Interviewer: What is the target, and where does the binder sit on it?

Designer: It is an ATP-binding protein of an ABC transporter from Actinomycetes, perhaps only one domain of it. Such proteins use ATP to power transport across membranes. The binder is a nanobody, a single small antibody domain. Its modelled site has two main parts: a strand running from Arg220 to Arg229, and a helix that includes Glu236, Gln237, Ala240 and Glu241. The strand offers backbone groups, some greasy side chains and two arginines; the helix is largely polar and acidic.

Interviewer: Here are the two starting sequences, with residues counted straight along each chain.

Target: MSAIEQKTVLELSHINLSFDYIEALNDVNLTLKAHEVVALVGDNGAGKSTLLKVIAGLYHPDNGYISVNGEKVNLSSVRAANDLGIASIFQDINMCMNLDVAANIFLGQEIANQVGNRNDENMHIQARQILSQLSSPLSAFRSLEGLSTGEKQTVAIARAMLHDPSIVLMDEPTASLSVIQTAQVLSYIKDLRSRGKAILLVCHNLPDIFAVADRIAVMRHGRLVSVHRTVETSYEQIIAEIAGARTINEEFVNTEDHPEDHKLIDRYN

Starting nanobody: EVQLVESGGGVVQPGGSLRLSCVASRITFSSYSMAWYRQTPGNQRDWLATIYSDRSTTYADSVKGRFTVSRDNAKNTVYLQMNSLRPEDTALYYCRDSLYDYWGQGTLVTVSS

Predicted complex (target, then binder):
Amino acid sequence: MSAIEQKTVLELSHINLSFDYIEALNDVNLTLKAHEVVALVGDNGAGKSTLLKVIAGLYHPDNGYISVNGEKVNLSSVRAANDLGIASIFQDINMCMNLDVAANIFLGQEIANQVGNRNDENMHIQARQILSQLSSPLSAFRSLEGLSTGEKQTVAIARAMLHDPSIVLMDEPTASLSVIQTAQVLSYIKDLRSRGKAILLVCHNLPDIFAVADRIAVMRHGRLVSVHRTVETSYEQIIAEIAGARTINEEFVNTEDHPEDHKLIDRYN
Amino acid sequence: EVQLVESGGGVVQPGGSLRLSCVASRITFSSYSMAWYRQTPGNQRDWLATIYSDRSTTYADSVKGRFTVSRDNAKNTVYLQMNSLRPEDTALYYCRDSLYDYWGQGTLVTVSS
């Protein structure tokens, strides 16, 4: 019996979104709970990145509703989502290579003082605290130019944690990382879960998913088609459900079309 | 409040066939993906097949070509047609609502001579 994750922190109800005539999301229903990692899987163009962007406030759904902590909300902008405790980490990380770690954690959120100099000291103290909470040995004074990809990912996670979000969205956080760097990021994800965060993770690497996710949600053609407890499913089932093969008989008699929607939907993911 | 009831289990000889049914109540069945699993004593449930709301299907390698999943949305029913049954297919068979994790109580299939 688990005493954790009794509280739903995010609920998506009947979320629909079309771009022109392409249904990027079709009747998506999903919940996230505190202390929970949910991995979102599916082929390219299945709607995974589009769904993250809706929750992040980058895309506004055509209909449906979103609730945060039981209250219906309007995620009309990234700022609105951040104000509600939703932080996101996307693949294209905006960082300034000529600044140090602390400055990059506070990028766009710099602490100003009346003379401008004491703010740098305060930012380094707070950056050190956030990095310490992540159990990272990364120095807040290091220049970003010299950081590895994994160290840059640590900075991105630290930036996302700056205002103590309750919901964390991660788009391919282990992409292009070495085995050691991946293990570090997966450790950060587990630590965030243990501290009560609800995490929605897009990842294509099944070993990474099975290492950290409590549930695996399978998307296909803009729909959420299945949700599994990780301990009750298998690599075989997840791979098969992502691929989504029709029987030969169904392919010949089914009037519904299963085109390569992935090409058109990928434009928006 | 969703209830899933499996039926059609029984005793059959090797090489025989059975058709299992799973009737869902109190849901709009046509929107749901449904799956079949089986379980032997002391083991985890093994996934067998999934049928999506658009009627497309996918199968575990162990049953591909022998088992066929289908659905009748007017009757809120999903079927598992099992052919060329083997003693290794002896198990308790379950259906599951793939989105909301509702399970039936199971129906027993025994394949023995």

How far can we trust what follows?

Designer: Nothing here is measured: the structures are computed, and each mutation's effect is inferred from how a structure prediction model scores the interface. In the starting model, CDR3 lies along the strand, while CDR2 spans the helix and the near end of the strand. Framework residues Tyr37 and Trp47 also meet the helix.

Interviewer: Start in CDR3, then. What does Leu99Thr do?

Designer: This mutation is predicted to be strongly damaging, so the starting design stands. Leu99 packs against the target's Leu224, Val225 and Ser226. Thr99 keeps only a marginal contact with Val227, and the binder shifts. Tyr52 gains packing on Glu241, but that doesn't rescue the mutant. A likely reason is that threonine is smaller and more polar than leucine, so it fills a greasy patch poorly.

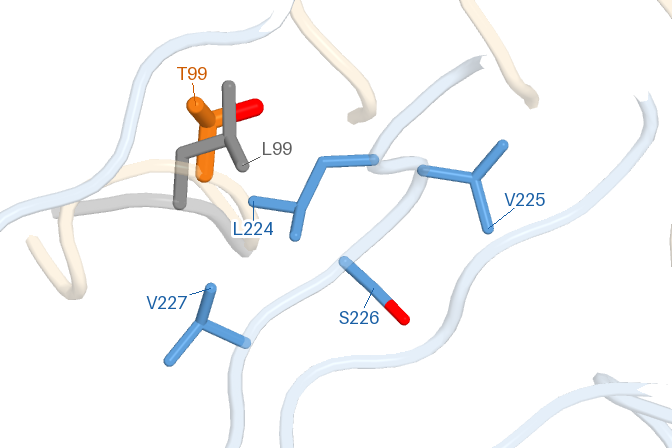
Leu99Thr, with the old side chain in gray, the new one in orange, and target residues Leu224, Val225, Ser226 and Val227 in blue. Dashes in these pictures mark polar contacts in a single prediction; the text goes by what most predictions agree on, which may be fewer bonds.

Interviewer: Now CDR2. Thr58 faces the helix; what about Thr58Trp?

Designer: A large loss in predicted affinity, and the starting design is kept again. Thr58 hydrogen-bonds through its side chain to the backbone of Ala240 and packs on Ala240 and Glu241. The model doesn't settle on a trustworthy placement for the tryptophan mutant, so its contacts can't be read. Tryptophan's bulk may simply be too much for this spot, though that is an inference.

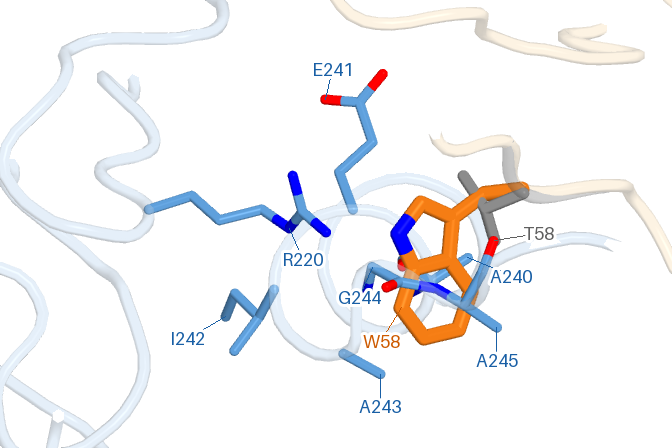
Thr58Trp laid onto the earlier design's pose, near target residues Ala240, Glu241 and Gly244.

Interviewer: In CDR1, Ser33 reaches the strand. What happens with Ser33Thr?

Designer: Predicted affinity increases, and this mutant becomes the best design so far. Ser33 hydrogen-bonds through its side chain to the backbone of Val225, and Thr33 does the same. Threonine keeps the hydroxyl and adds a methyl group. The binder's position shifts, but the listed contact is unchanged, so the contacts don't explain the gain.

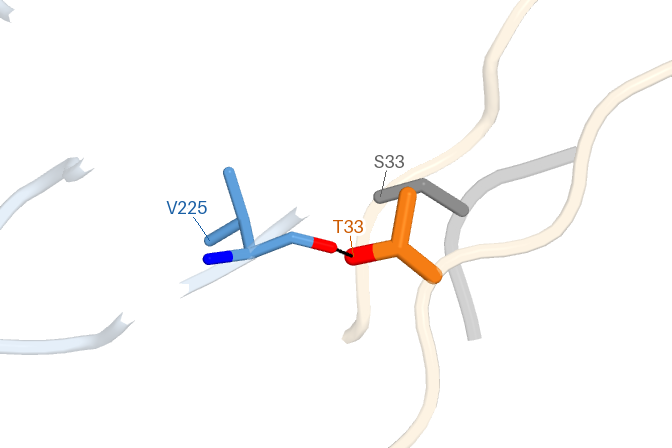
Ser33Thr beside target residue Val225.

Interviewer: With Thr33 in place, what does Thr57Ile do in CDR2?

Designer: It is expected to hurt, so the Thr33 design stays in front. Thr57 sits at the edge, with only slight contact to Gly244 and Ala245, and Ile57 has no lasting contact at all. As the binder moves, its Asp54 gains a salt bridge with the target's Arg220, yet the mutant still falls behind. One plausible reason is that a greasy side chain gains little where it has nothing to pack against.

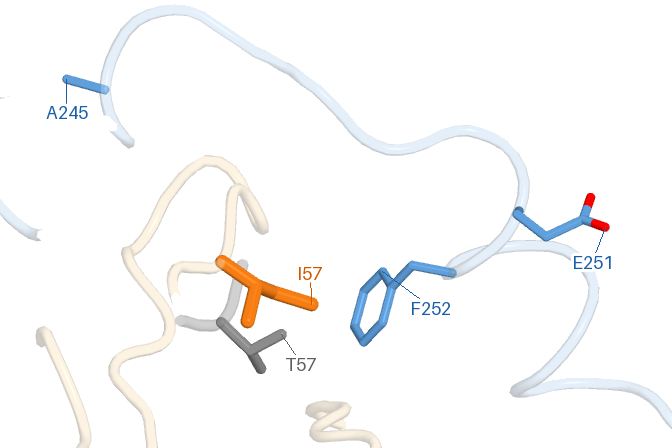
Thr57Ile, with target residues Ala245, Glu251 and Phe252.

Interviewer: Back to CDR3, where Ser98 is a small residue in the middle of the contact. What about Ser98Tyr?

Designer: A severe predicted loss; the Thr33 design is retained. Ser98 packs on Ser226, and its backbone pairs with the backbone of Val227. For Tyr98 the predicted arrangement is too uncertain to interpret, so no particular contact can be blamed. The size of the ring is a reasonable suspect, since serine lies close against the strand.

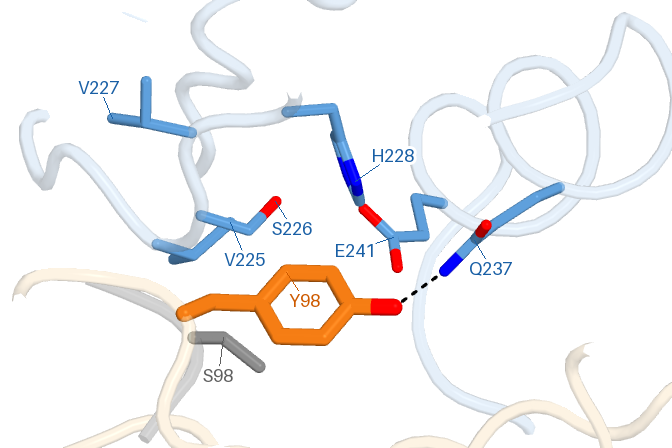
Ser98Tyr near target residues Val225, Ser226, Val227 and His228.

Interviewer: Arg55, in CDR2, has no steady contact with the target. Does Arg55Asp matter?

Designer: It does: predicted affinity decreases, and the best design so far is unchanged. Asp55 makes no steady contact either, but its neighbours suffer. Thr50 no longer packs on Glu241, and Tyr52 loses its hydrogen bond to that residue's backbone. The mutation swaps a positive charge for a negative one, and the target has acidic residues nearby, including Glu260 and Asp261. Repulsion may therefore contribute.

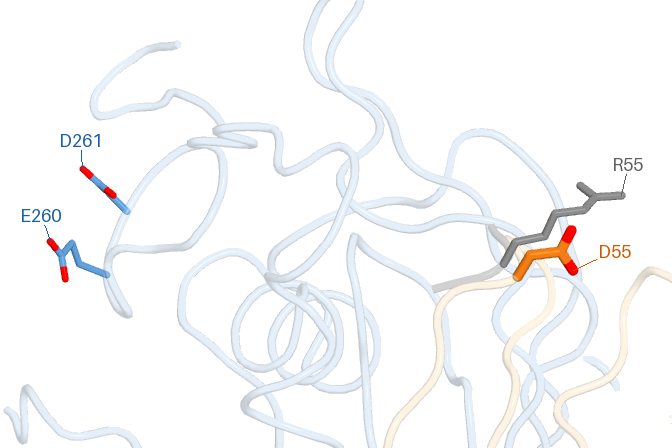
Arg55Asp, with target residues Glu260 and Asp261.

Interviewer: What does Tyr52 do in CDR2, and how does Tyr52Asn fare?

Designer: Tyr52Asn is predicted to be highly damaging, and it is not carried forward. Tyr52 packs on Arg220 and Val225, and its hydroxyl hydrogen-bonds to the backbone of Glu241, so it links strand and helix. Asn52 only grazes Arg220 and Val225, and the hydrogen bond is gone. Thr33 picks up packing on Val225 in the shifted pose, without making up the deficit. Asparagine is short and has no ring, which probably leaves much of that surface uncovered.

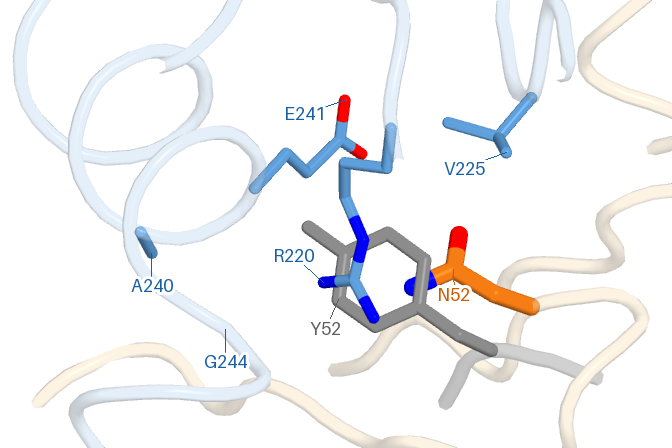
Tyr52Asn near target residues Arg220, Val225 and Glu241.

Interviewer: Arg96 is the charged residue near the start of CDR3. What about Arg96Ile?

Designer: Here too the model forecasts a steep loss, leaving the Thr33 design in the lead. The arginine side chain hydrogen-bonds to the backbone of Val227 and to His228. Ile96 has no steady contact with the target. Elsewhere, the framework's Gln44 loses its hydrogen bond to the backbone of Val231. Isoleucine cannot form side-chain hydrogen bonds, which likely accounts for part of the damage.

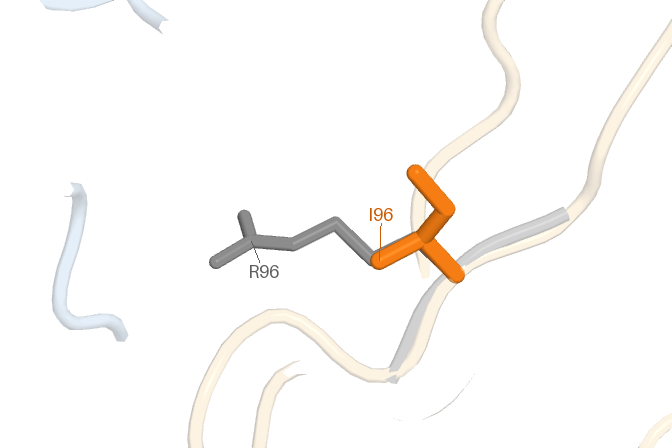
Arg96Ile, with the old binder laid onto the new pose; no target residue is close enough to be drawn.

Interviewer: Return to position 58, still threonine in the best design so far. What does Thr58Pro do?

Designer: It is predicted to be advantageous, and the design with Thr33 and Pro58 takes over as the best so far. Pro58 gives up the side-chain hydrogen bond to the backbone of Ala240, but it packs on Ala240, Glu241 and now Gly244. The pose shifts: Tyr52 adds packing on Glu241, and Asp54 forms a salt bridge with Arg220. That salt bridge also appears in the weaker Thr57Ile mutant, so it is unlikely to be the whole story. Compact, nonpolar proline may suit this shallow contact better.

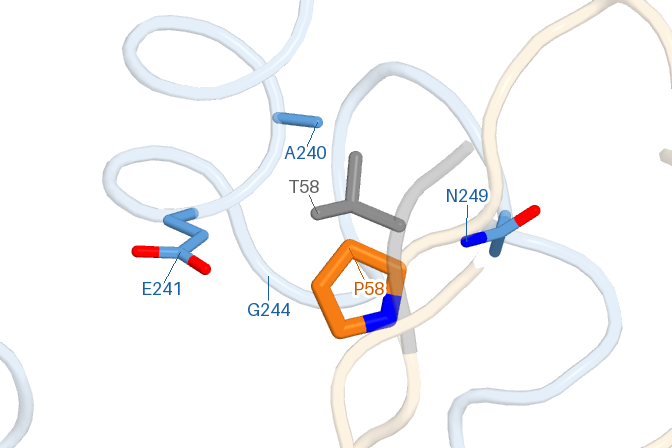
Thr58Pro near target residues Ala240, Glu241, Gly244 and Asn249.

Interviewer: Next to consider is Thr50, also in CDR2. How does Thr50Val do on the new background?

Designer: Predicted affinity drops sharply, and Thr50 stays. Thr50 both hydrogen-bonds to Glu241 and packs on it. Val50 is nearly the same size and keeps the packing, but it cannot make the hydrogen bond. Gln44 also loses its bond to the backbone of Val231, and Trp47 its packing on Glu236, while Ser56 gains a hydrogen bond to Arg220. The missing hydroxyl is the simplest explanation, though the wider shift may add to the loss.

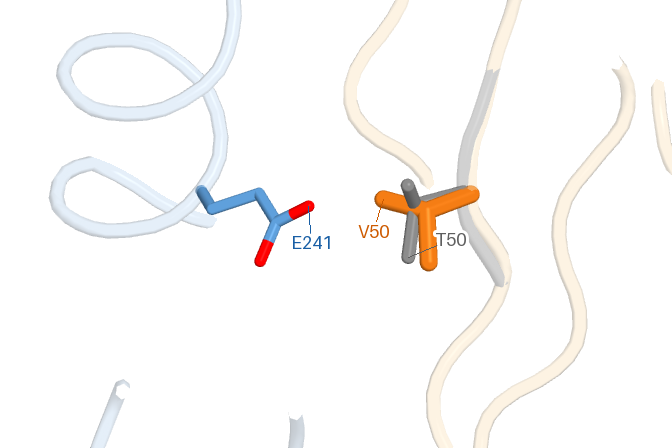
Thr50Val beside target residue Glu241, with the old binder laid onto the new pose.

Interviewer: Tyr52Phe takes only the hydroxyl off Tyr52. What is its effect?

Designer: The mutation is predicted to be tolerated, with essentially no change. As it brings no gain, Tyr52 is kept. Phe52 still packs on Arg220, Val225 and Glu241, but the hydrogen bond to the backbone of Glu241 disappears. This suggests that the aromatic ring matters more here than the hydroxyl.

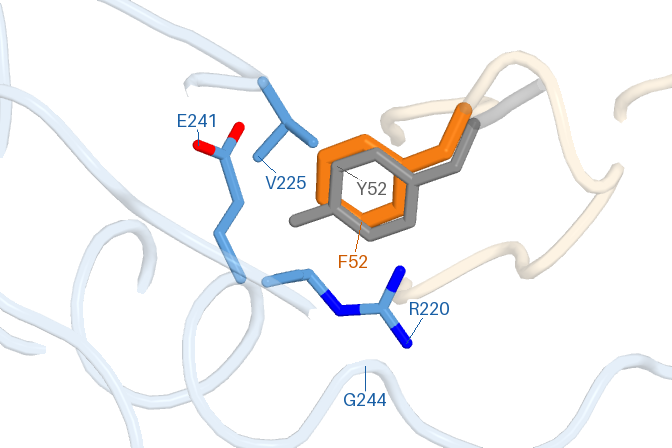
Tyr52Phe near target residues Arg220, Val225, Glu241 and Gly244.

Interviewer: Asp101 sits at the far end of CDR3. What about Asp101Thr?

Designer: It comes with a predicted loss, so Asp101 remains. Asp101 forms a salt bridge with the target's Arg229. Thr101 has no charge to offer that arginine and makes only a faint contact with Glu232. Leu99 also loses its packing on Leu224 as the binder moves. Losing the charge pair is a sensible reason for the decline.

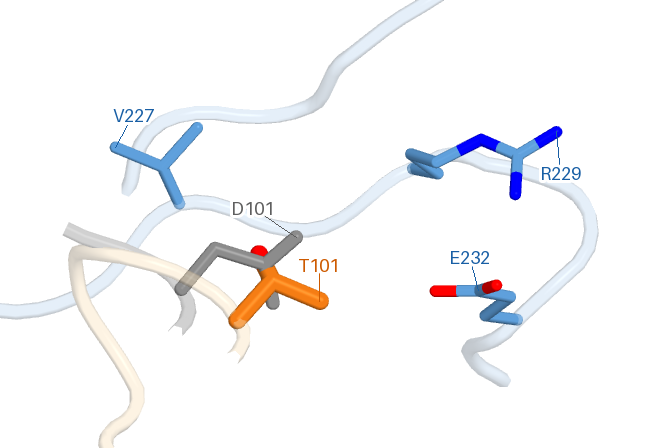
Asp101Thr near target residues Val227, Arg229 and Glu232.

Interviewer: One more at position 52: Tyr52Gln?

Designer: This mutant is expected to do far worse than the best design so far, which still carries Tyr52. The model gives no dependable pose for Gln52, so there are no contacts to compare. Still, glutamine is polar and lacks a ring, and the outcome agrees with those of asparagine and phenylalanine at this position.

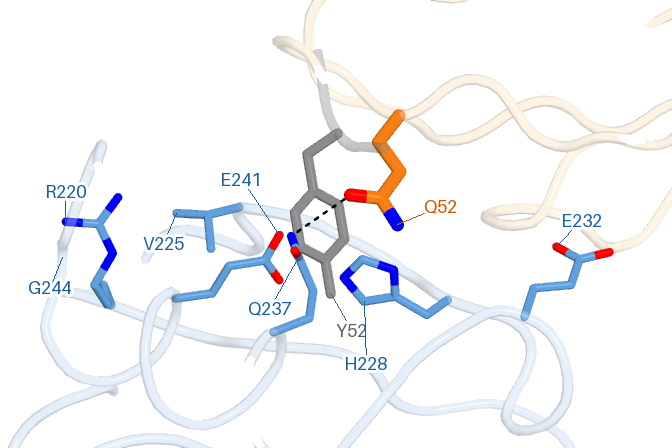
Tyr52Gln, with target residues including Arg220, Val225 and Glu241.

Interviewer: Leu99 could also become aromatic. What does Leu99Phe do?

Designer: It is expected to hurt, and leucine is retained. In the current best, Leu99 packs on Leu224 and Ser226. Phe99 packs on Asn29, Leu224 and Val227 instead, and the pose shifts. The new side chain finds plenty to touch, so lack of contact isn't the problem. Perhaps the larger, flat ring fits this patch less well than leucine does.

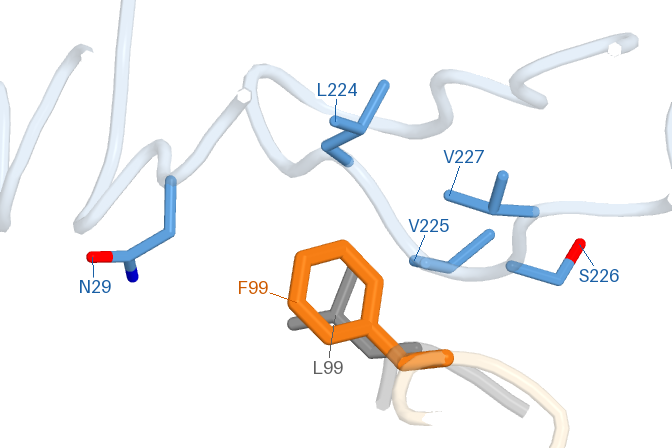
Leu99Phe near target residues Asn29, Leu224, Ser226 and Val227.

Interviewer: And Arg55Thr, at the position where aspartate was tried?

Designer: No real change is predicted, so Arg55 stays by default. Neither Arg55 nor Thr55 holds a steady contact. A neutral residue is tolerated, which suggests that the trouble with Asp55 comes from its negative charge rather than from losing arginine, although the two were tried on different backgrounds.

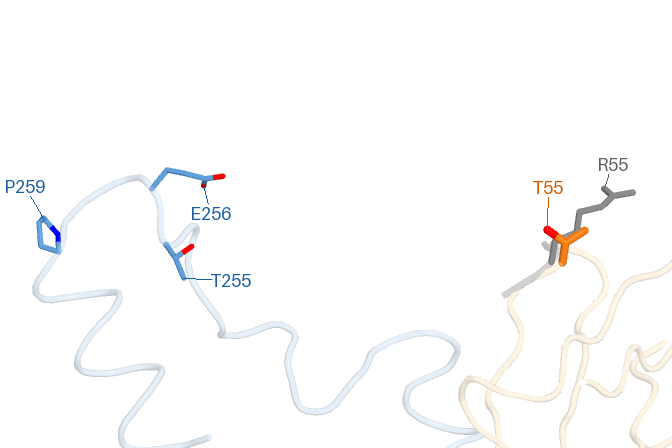
Arg55Thr, with target residues Thr255, Glu256 and Pro259.

Interviewer: What about Ser98Trp?

Designer: A heavy predicted loss, and Ser98 is kept. Trp98 packs on Leu224 and Ser226 and preserves the backbone pairing with Val227. But Arg96 loses its hydrogen bonds to His228 and the backbone of Val227, forming a salt bridge with Glu232 instead, and Gln44 lets go of Val231. The bulky ring probably gains its own contacts at its neighbours' expense.

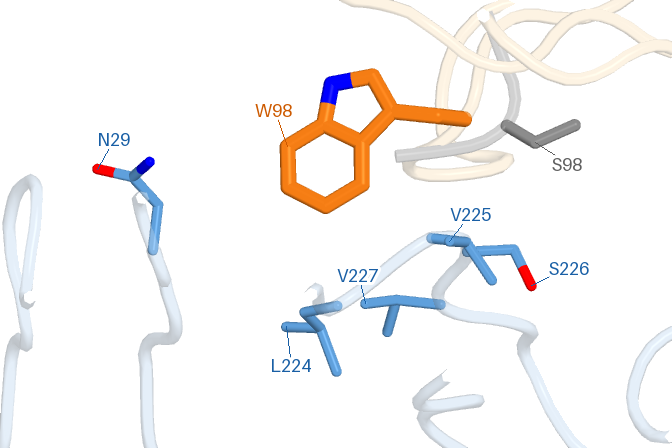
Ser98Trp near target residues Leu224, Val225, Ser226 and Val227.

Interviewer: So which design comes out on top?

Designer: The one carrying Ser33Thr and Thr58Pro, with a large predicted gain over the start.

Final nanobody: EVQLVESGGGVVQPGGSLRLSCVASRITFSSYTMAWYRQTPGNQRDWLATIYSDRSTPYADSVKGRFTVSRDNAKNTVYLQMNSLRPEDTALYYCRDSLYDYWGQGTLVTVSS

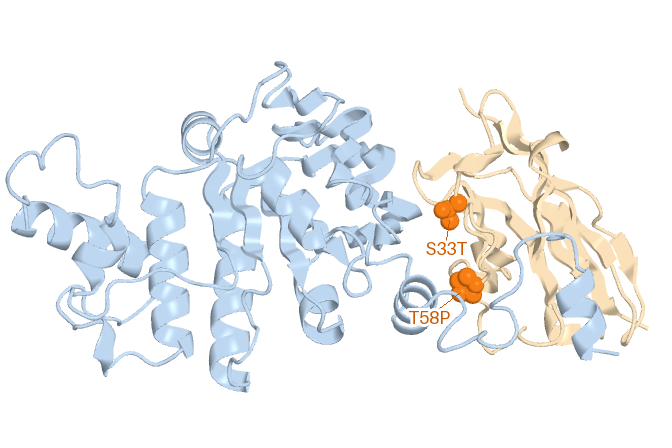
The whole final complex, with the target in pale blue, the binder in pale orange, and the changed side chains at positions 33 and 58 as orange spheres.

Interviewer: What does this target want from a binder?

Designer: Along the strand, the predictions favor leucine at 99, since both a smaller polar residue and a larger ring do worse. They favor a small residue at 98, an arginine at 96 that can hydrogen-bond to Val227 and His228, and an acid at 101 to pair with Arg229. At 33, a hydroxyl that reaches the backbone of Val225 is present in both versions tried, with threonine ahead of serine for reasons the contacts don't show.

Against the helix, position 52 needs an aromatic ring, with or without its hydroxyl. Position 50 favors a residue that can both hydrogen-bond to Glu241 and pack on it. Position 58 favors compact proline over threonine, and tryptophan fares badly there. At the edge, 55 accepts arginine or threonine but not aspartate, and isoleucine at 57 brings no benefit.

What to avoid, then, is bulk at 98 and 58, loss of the ring at 52, loss of polar or charged partners at 50, 96 and 101, and new negative charge at 55. Whether any of these nanobodies really binds remains unknown.